The target is a bacterial cupin domain-containing protein.

Target sequence: MTLGRTIIRPGKRSPRHRHNTCEEVLYVLRGRVRHSVGEESVVLESGDTLTITAGVFHNAANIGHEDADVIVAYSTGQRDFELEQP

Starting nanobody, numbered sequentially along the chain: QVQLQESGGGLVQAGGSLRLSCAASGSIFGIYLMGWYRQAPGKEREFVAGIIFGDIPLYADSVKGRFTISRDNAKNTVYLQMNSLKPEDTAVYYCAVDLHDDGWTDNGFTTDLDYWGQGTQVTVSS

Computed backbone of the complex, before any changes:
């Protein structure tokens, strides 16, 4: 298991990527994000969660006015990382 | 506040090797990305290599297979082993740190990072 915290500034985004070897669960501590999952997206706010299955491209875009502060958990201790567009 | 100290630059002939190091100090909790950018005369600063959260190395295409990034977590230090150096690798190499997961995009790495070192010159002669 891996547990982490990611922070995205207002108007910015993380890159589209995937993990082929693990699942990801996230919990929004603070902020408002549009999280892509494959070809779809969902808006998440404080207290919301999302599960992303292995092999699915995803990213988070901060659509709010404050830092987006997100707790992330991965089902492996050695996650892989593959950018959609290298 | 994070302070970055680069070392290891110098002059080397083509085909040679150099090892850069960057030690981070100060308020180092929450570092998401730590790595190297470079700037050649007359060009824009570009990403070279980095380590993101979880010890995942990332490389620019132009250095893949020649450069290796590693990290010593006990010393908060990253190393860039540069092998098979070419004249095109001549640049000032900057250590950079980002506390946020937004210093890079779907189409590349940005230069909008939180902290920068002073830079170390690498010169590769033909």
């Amino acid at each position: 298991m891996t547990l982490g915290r990611t922070i995205i500034r207002p108007g910015k985004r993380s890159p589209r990527h995937r993990h082929n070897t693990c699942e990801e669960v996230l919990y929004v501590l603070r902020g408002r994000v549009r999280h892509s999952v494959g070809e779809e997206s969902v808006v998440l706010e404080s207290g919301d969660t999302l599960t992303i299955t292995a092999g699915v491209f995803h990213n988070a875009a901060n659509i709010g006015h404050e830092d987006a502060d997100v707790i992330v958990a991965y089902s492996t201790g050695q996650r892989d990382f593959e950018l959609e567009q290298p | 506040q994070v302070q970055l100290q680069e070392s290891g630059g110098g002059l080397v002939q083509a085909g040679g090797s150099l090892r850069l190091s960057c030690a981070a100090s100060g308020s180092i909790f929450g570092i998401y990305l730590m790595g190297w950018y470079r700037q050649a005369p007359g060009k824009e600063r570009e990403f070279v290599a980095g380590i993101i959260f979880g010890d995942i190395p990332l490389y620019a295409d132009s250095v893949k297979g020649r450069f290796t990034i590693s990290r010593d977590n006990a010393k908060n230090t990253v190393y860039l082993q540069m092998n098979s150096l070419k004249p095109e690798d001549t640049a000032v190499y900057y250590c950079a740190v980002d506390l946020h997961d937004d210093g890079w995009t779907d189409n590349g790495f940005t230069t909008d990072l939180d902290y920068w070192g002073q830079g170390t010159q690498v010169t590769v002669s033909s």

All structures and binding outcomes here come from computational prediction, and none has been measured.

## Variant 1: I52->V

I52, in the binder's CDR2, rests against target F81. Predicted binding after I52->V is worse than that of the starting design, which remains the reference. The variant cannot be placed reliably on the target. Valine is one methyl group smaller than isoleucine, so it may fill the space beside the aromatic ring less well.

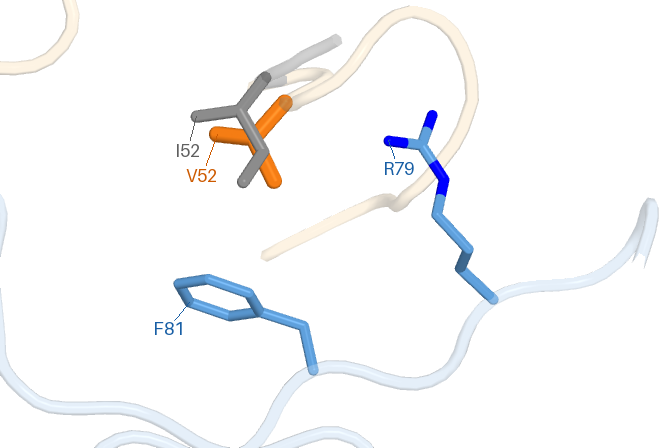
I52->V near target R79 and F81, with the old side chain in gray, the new one in orange and target residues in blue. Dashes in these pictures mark polar contacts in a single prediction; the description keeps to bonds found in a majority of the models.

## Variant 2: Y32->T + D101->E

Binder Y32, in CDR1, grazes target T6. Binder D101, in CDR3, lies against T6 and forms a main-chain hydrogen bond with target I7. With both substitutions included, the binder is expected to underperform the reference, and neither is kept. Its position on the target is uncertain. The longer glutamate may fit poorly where the two backbones meet, although the loss of the tyrosine ring could also matter.

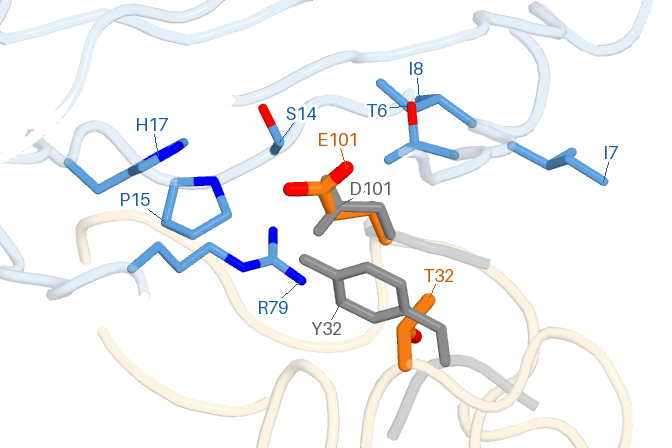
Y32->T + D101->E, with target residues including T6, I7 and I8.

## Variant 3: Y32->K + G103->F

Binder Y32, with its light contact to target T6, is replaced together with CDR3 G103, which has no consistent contact. The binder is now predicted to bind more readily, and this variant becomes the reference.

K32 hydrogen-bonds to the backbone of target R5, while F103 makes no lasting contact. Binder D101 gains a hydrogen bond to the backbone of target I7. In CDR2, F53 leaves target T2 and G4 for F81, and I56 loses target R79. Lysine's long, amine-tipped side chain plausibly suits an exposed strand backbone, and replacing glycine may stiffen CDR3, but the two effects cannot be separated.

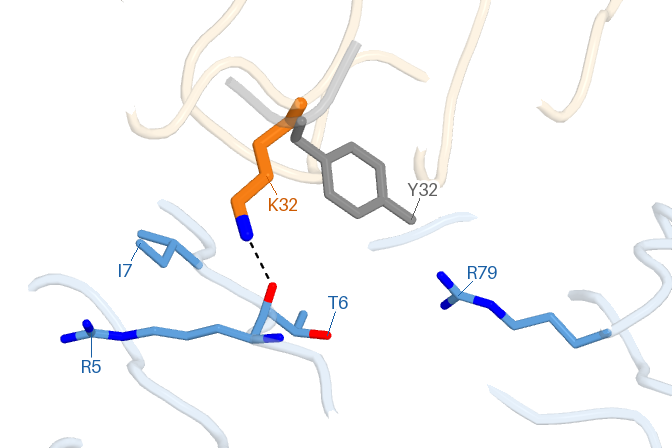
Y32->K + G103->F, showing position 32 with target R5, T6, I7 and R79.

## Variant 4: G30->D + F53->W

Binder G30, in CDR1, has no regular contact, and F53 sits against target R79 and F81. As far as predicted binding goes, G30->D + F53->W is beneficial, and both are carried into the new reference.

W53 spans target P15, H17, F81 and L83, and binder L58 also reaches L83. D30 only brushes target R5. The larger indole ring probably covers this mostly nonpolar patch better than a phenyl ring, though the aspartate near an arginine may contribute too.

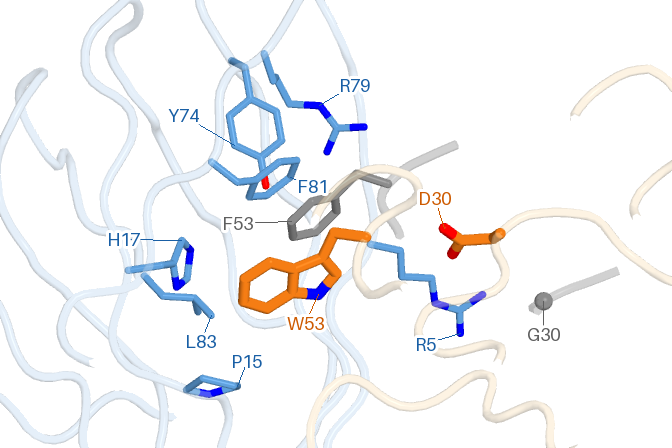
G30->D + F53->W, with target residues including R5, P15, H17, F81 and L83.

## Variant 5: D102->G + D106->S

Both positions lie in the binder's CDR3. D102 nestles against target I8, R9 and K12, forming a salt bridge with R9 and a hydrogen bond to its backbone. D106 forms a salt bridge with target R13. Predicted binding after the pair is far worse than that of the reference, and it is discarded. No dependable binding mode emerges. Removing two carboxylates that face a positively charged loop is the likely cause.

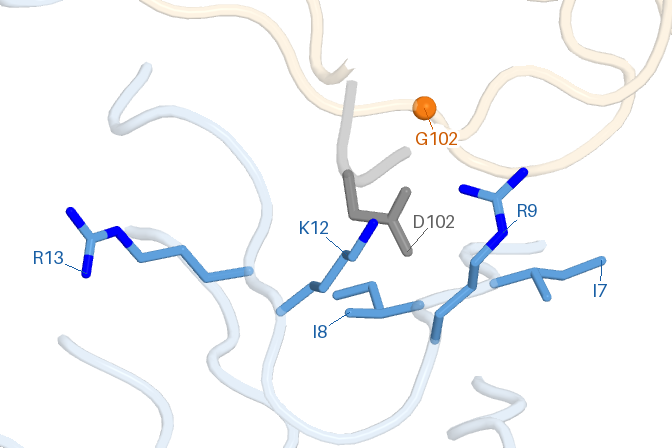
D102->G from this variant, overlaid on the reference pose near target I8, R9, K12 and R13.

## Variant 6: D30->E + D102->N

Binder D30 skims target R5, and D102 holds both the side chain and the backbone of target R9. As long as these substitutions are included, the binder is expected to fall far short of the reference, which stands.

E30 makes no persistent contact. N102 still touches target R9 and K12 but forms neither the salt bridge nor the hydrogen bond. Binder D98 also loses its salt bridge to R9, and D101 loses a hydrogen bond to target I7. Asparagine has nearly the shape of aspartate, which suggests that charge matters at 102, although position 30 also changes.

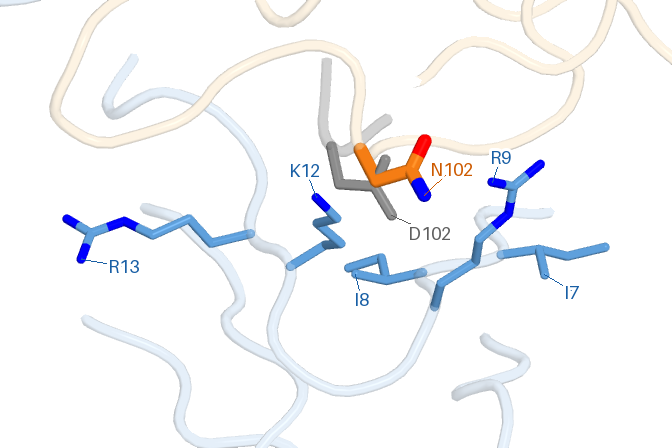
D102->N from this variant, with target I7, I8, R9, K12 and R13.

## Variant 7: L113->P

L113, late in the binder's CDR3, has only marginal contact with target R9. With L113->P, the binder is predicted to bind more readily, and the variant becomes the reference. P113 has no steady contact, and neighboring D112 loses its salt bridge with target K12, so the contacts do not explain the gain. Proline may restrict the loop to a favorable shape.

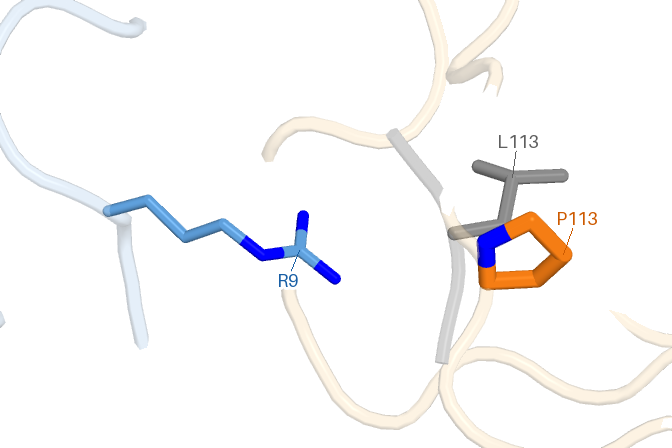
L113->P near target R9.

## Variant 8: D30->N + W53->F

Binder D30 lightly touches target R5, while W53 covers target P15, H17, F81 and L83. For predicted binding, D30->N + W53->F is detrimental, and the reference is retained.

N30 has no regular contact, and F53 returns to target R79 and F81. Binder I52 and I56 both lose target L83, with I52 moving to F81. This supports the idea that tryptophan seats CDR2 on the wider patch, but the charge at position 30 is lost at the same time.

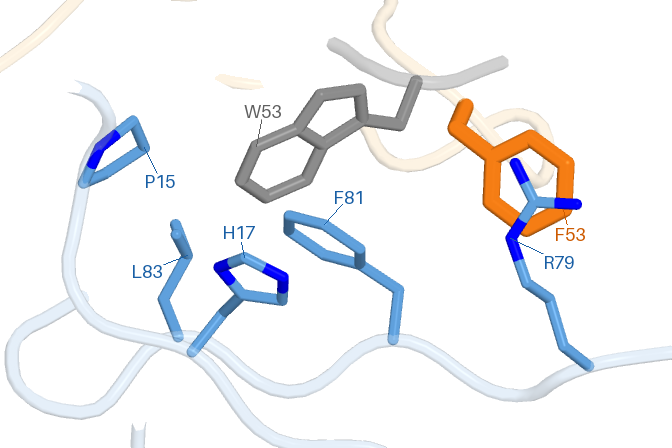
W53->F from this variant, with target P15, H17, R79, F81 and L83.

## Variant 9: I56->W + W104->E

Binder I56 lies on target F81 and L83, and CDR3 W104 lies on target P15, L83, Q85 and P86. Predicted binding after the pair is on par with that of the reference, so it is not adopted.

W56 hydrogen-bonds to the backbone of target F81 and contacts F81, E82, L83 and P86. E104 keeps target P15 and forms a salt bridge and a main-chain hydrogen bond with target R13. Binder F103 also pairs with the R13 backbone, and D102 gains bonds to target K12, while D114 loses its salt bridge to target R9. Gains and losses appear to balance, with the new tryptophan taking over part of the surface that the old one covered.

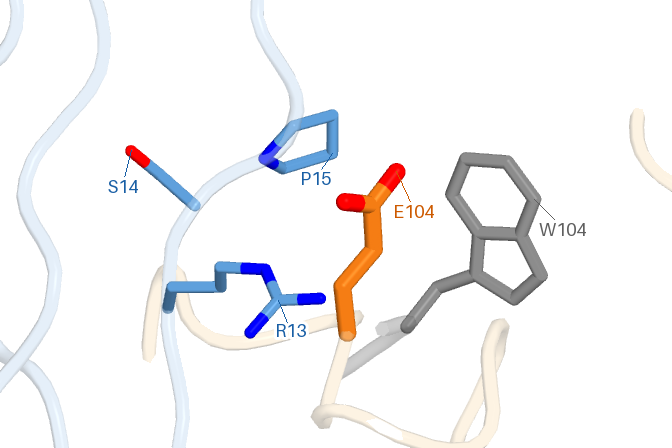
W104->E from this variant near target R13, S14 and P15, with the reference binder overlaid on the new pose.

## Variant 10: D101->M + D102->Q

Binder D101 touches target T6 and hydrogen-bonds to the I7 backbone through its main chain and side chain. D102 is paired with target R9. With these substitutions, the binder is expected to underperform the reference by a wide margin, and both are dropped. The model gives no trustworthy placement. Both replacements are longer and uncharged, and probably cannot reproduce the close polar contacts of the aspartates.

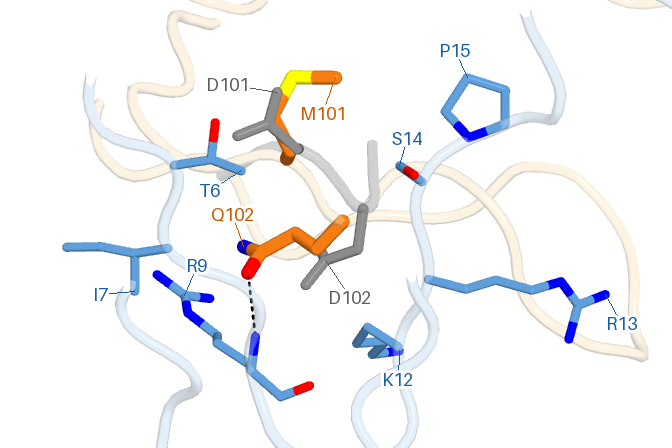
D101->M + D102->Q, with target residues including T6, I7, R9 and K12.

## Variant 11: D55->K + D102->W

Binder D55, in CDR2, grazes target F81, and D102 sits against target I8, R9 and K12. The binder is now predicted to bind much less readily, leaving the reference unchanged.

The pose shifts. W102 contacts target I8, R13, S14, H17 and F81 with no bond to R9, and K55 brushes target Q78 and R79. Binder W53 exchanges target P15 and H17 for R79, I52 loses target L83, and W104 pairs with the backbone of target R13. The new contacts apparently do not replace the R9 anchor, and the charge reversal at 55 may add to the cost.

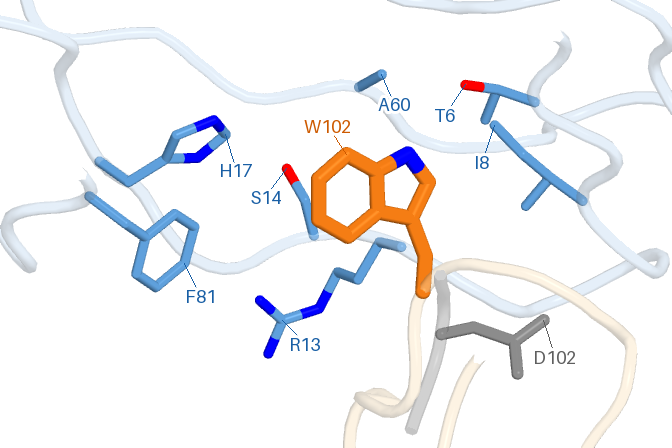
D102->W from this variant, with target residues including I8, R13, S14, H17 and F81.

## Variant 12: L99->E

L99, in the binder's CDR3, makes only glancing contact with target I7. As far as predicted binding goes, L99->E is neutral, and it is not carried forward. E99 touches I7 just as lightly, and binder F29 gains contact with target R5. An added negative charge seems to offer little when it finds no partner.

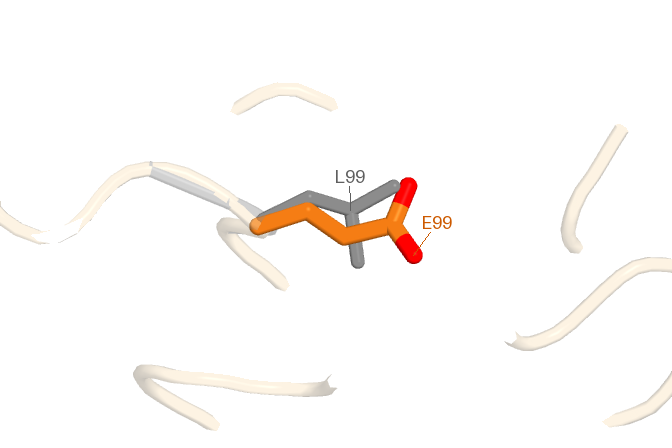
L99->E, with no target residue close enough to be drawn.

## Variant 13: I56->M + D102->Y

Binder I56 contacts target F81 and L83, and D102 bridges to target R9. Predicted binding after I56->M + D102->Y is far worse than that of the reference, and the pair is set aside. The binding mode is unresolved. Methionine preserves the nonpolar character of 56, so the bulky, neutral tyrosine is the likelier cause, though it is not tested alone.

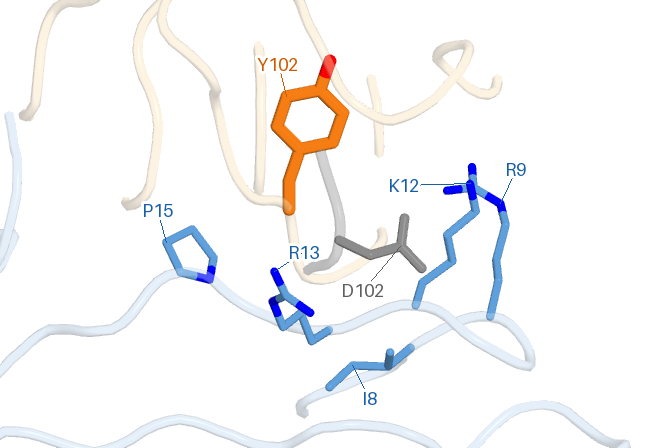
D102->Y from this variant, overlaid on the reference pose near target I8, R9, K12, R13 and P15.

## Variant 14: D101->S

Binder D101 lies against target T6 and bonds to the backbone of target I7. As long as D101->S is included, the binder is expected to trail the reference badly, so aspartate stays.

S101 keeps the main-chain hydrogen bond but loses the side-chain bond and the T6 contact. In CDR2, W53 loses target H17 and L83, and I52 also loses L83. Backbone pairing alone thus seems insufficient, and the aspartate side chain may help position the whole binder.

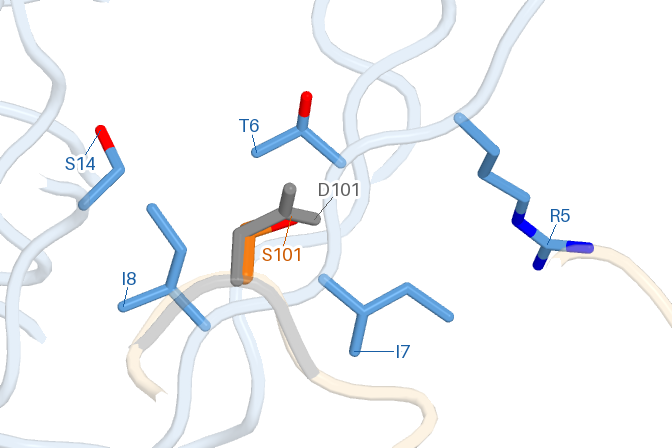
D101->S, with target R5, T6, I7, I8 and S14.

## Variant 15: D114->H

D114, near the end of the binder's CDR3, forms a salt bridge with target R9. With D114->H, the binder is predicted to bind less readily, and the substitution is rejected. H114 makes no consistent contact. Binder D112 picks up a salt bridge with R9, but this apparently does not make up for the lost carboxylate.

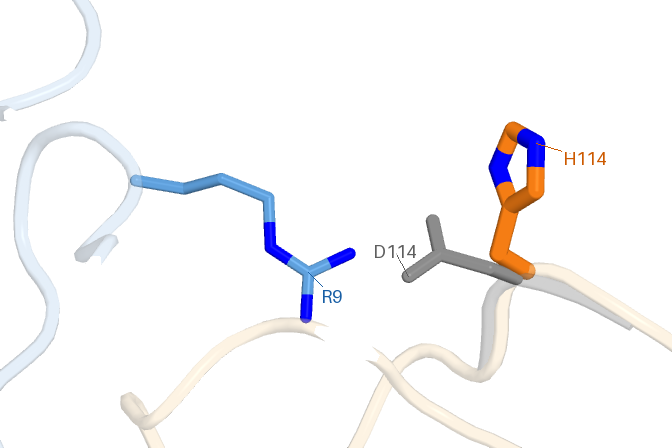
D114->H near target R9.

## Variant 16: D102->H

Binder D102, which bonds to target R9 and touches I8 and K12, is here replaced on its own. For predicted binding, D102->H is strongly detrimental, and the reference holds. The variant has no well-defined position on the target. Histidine is bulkier and lacks the negative charge, so it probably cannot engage the arginine in the same way.

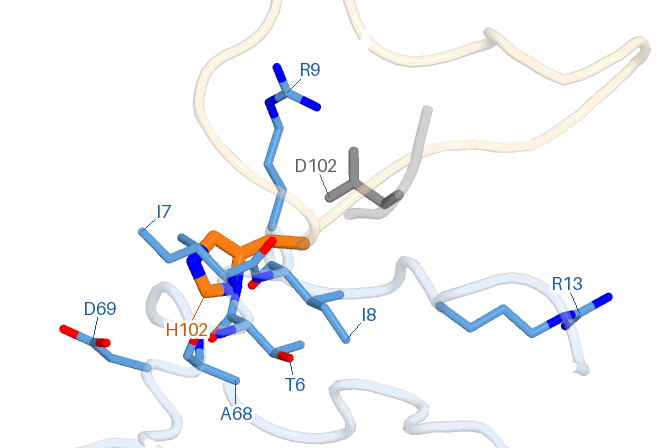
D102->H overlaid on the reference pose, with target residues including I7, I8, R9 and R13.

## Variant 17: D102->E

This substitution lengthens binder D102, the partner of target R9, by one methylene group. Predicted binding after D102->E is far worse than that of the reference, and it is not kept.

E102 retains the salt bridge, the hydrogen bond to the R9 backbone and the contacts with target I8 and K12, and it also touches target R13. The contacts therefore do not account for the drop. The longer, more flexible side chain may make the same bonds with poorer geometry, which would mean that length matters as well as charge.

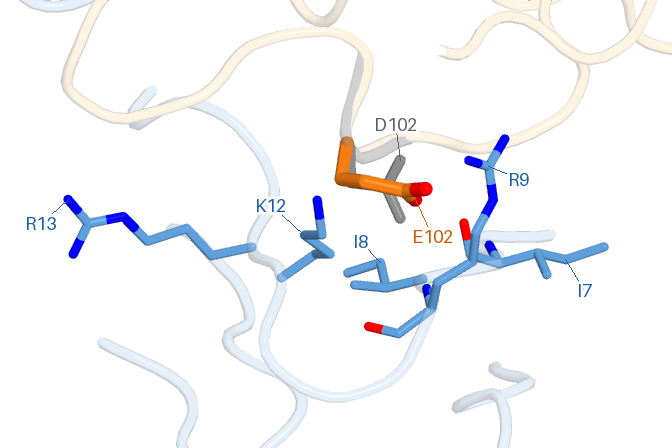
D102->E, with target I7, I8, R9, K12 and R13.

## Variant 18: D98->W + D102->E

Binder D98 and D102, both in CDR3, each form a salt bridge with target R9. With this pair included, the binder is expected to underperform the reference severely, and neither substitution is adopted. No reliable complex is obtained. D102->E alone already carries a large predicted penalty, so the cost of D98->W is unclear, although it removes another partner of R9.

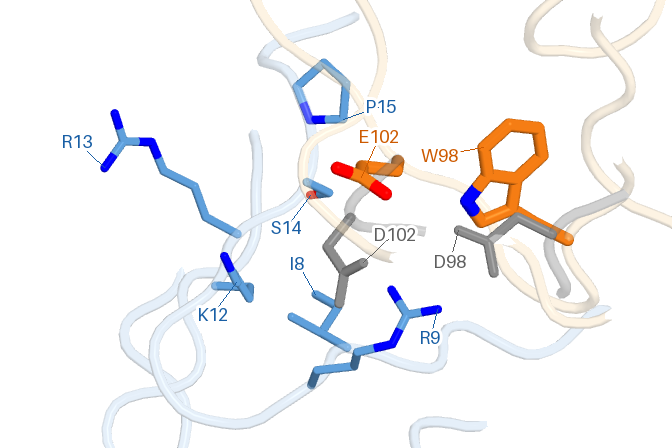
D98->W + D102->E overlaid on the reference pose, with target residues including I8, R9, K12 and R13.

## Variant 19: D30->T + D55->P

Binder D30 and D55 make only faint contact with target R5 and F81, respectively. The binder is now predicted to bind far less readily, and the reference is unchanged.

Neither new residue holds a contact. Binder W53 loses target P15 and H17, and I52 loses target L83. Proline may distort CDR2 and unseat the tryptophan, though the loss of two negative charges could also contribute.

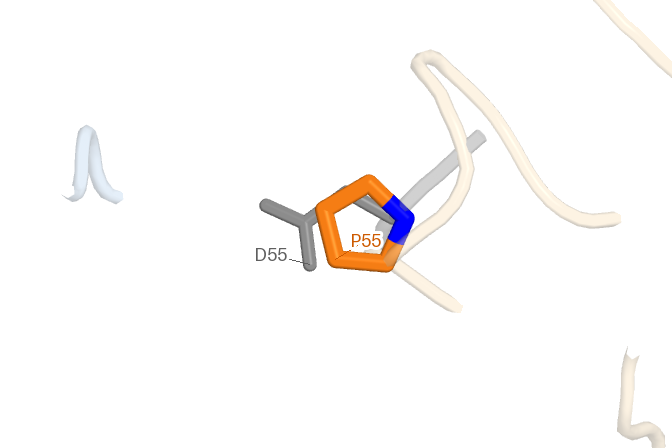
D55->P from this variant, with the reference binder overlaid on the new pose and no target residue close enough to be drawn.

## Final design and target preferences

The best design is variant 7, which carries G30->D + Y32->K + F53->W + G103->F + L113->P. It is predicted to bind far better than the starting nanobody, and its interface is modelled with confidence.

Final sequence: QVQLQESGGGLVQAGGSLRLSCAASGSIFDIKLMGWYRQAPGKEREFVAGIIWGDIPLYADSVKGRFTISRDNAKNTVYLQMNSLKPEDTAVYYCAVDLHDDFWTDNGFTTDPDYWGQGTQVTVSS

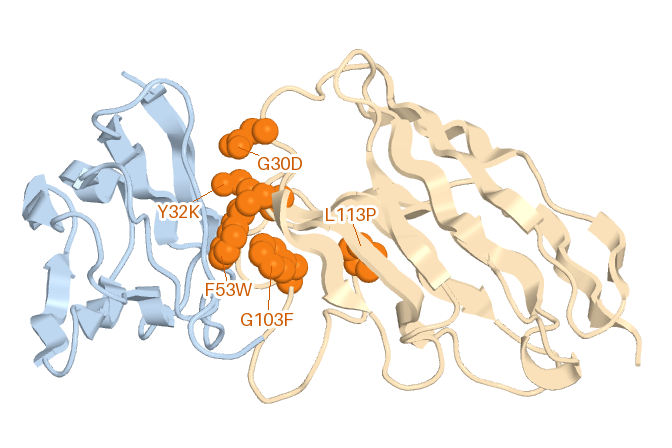
The final complex, with the target in pale blue, the binder in pale orange and side chains that differ from the start as orange spheres.

The predictions favor an acidic CDR3 facing the target's strand and basic loop from T6 to R13. Binder D102 engages both the side chain and the backbone of target R9, and every variant that replaces it, even with glutamate alone, has much poorer predicted binding. Binder D101 bonds to the target I7 backbone, and no tested replacement matches it. Binder D98 and D114 add salt bridges to R9, H100 and D112 hydrogen-bond to it, and D106 pairs with target R13.

On the patch formed by target P15, H17, F81 and L83, the predictions favor large nonpolar side chains: binder W53, flanked by I52 and I56, with F103 and W104 alongside. W104 can give way to glutamate when position 56 becomes tryptophan, but with no predicted gain. Lysine at binder position 32, which reaches the target R5 backbone, and proline at 113 are also favored, although only the proline is tested alone.

The changes to avoid, on these predictions, are replacing binder D101 or D102, removing the charge at 114 and shrinking the side chains at 52 or 53. Proline at 55 and replacement of D30 also warrant caution, though each appears only alongside another substitution.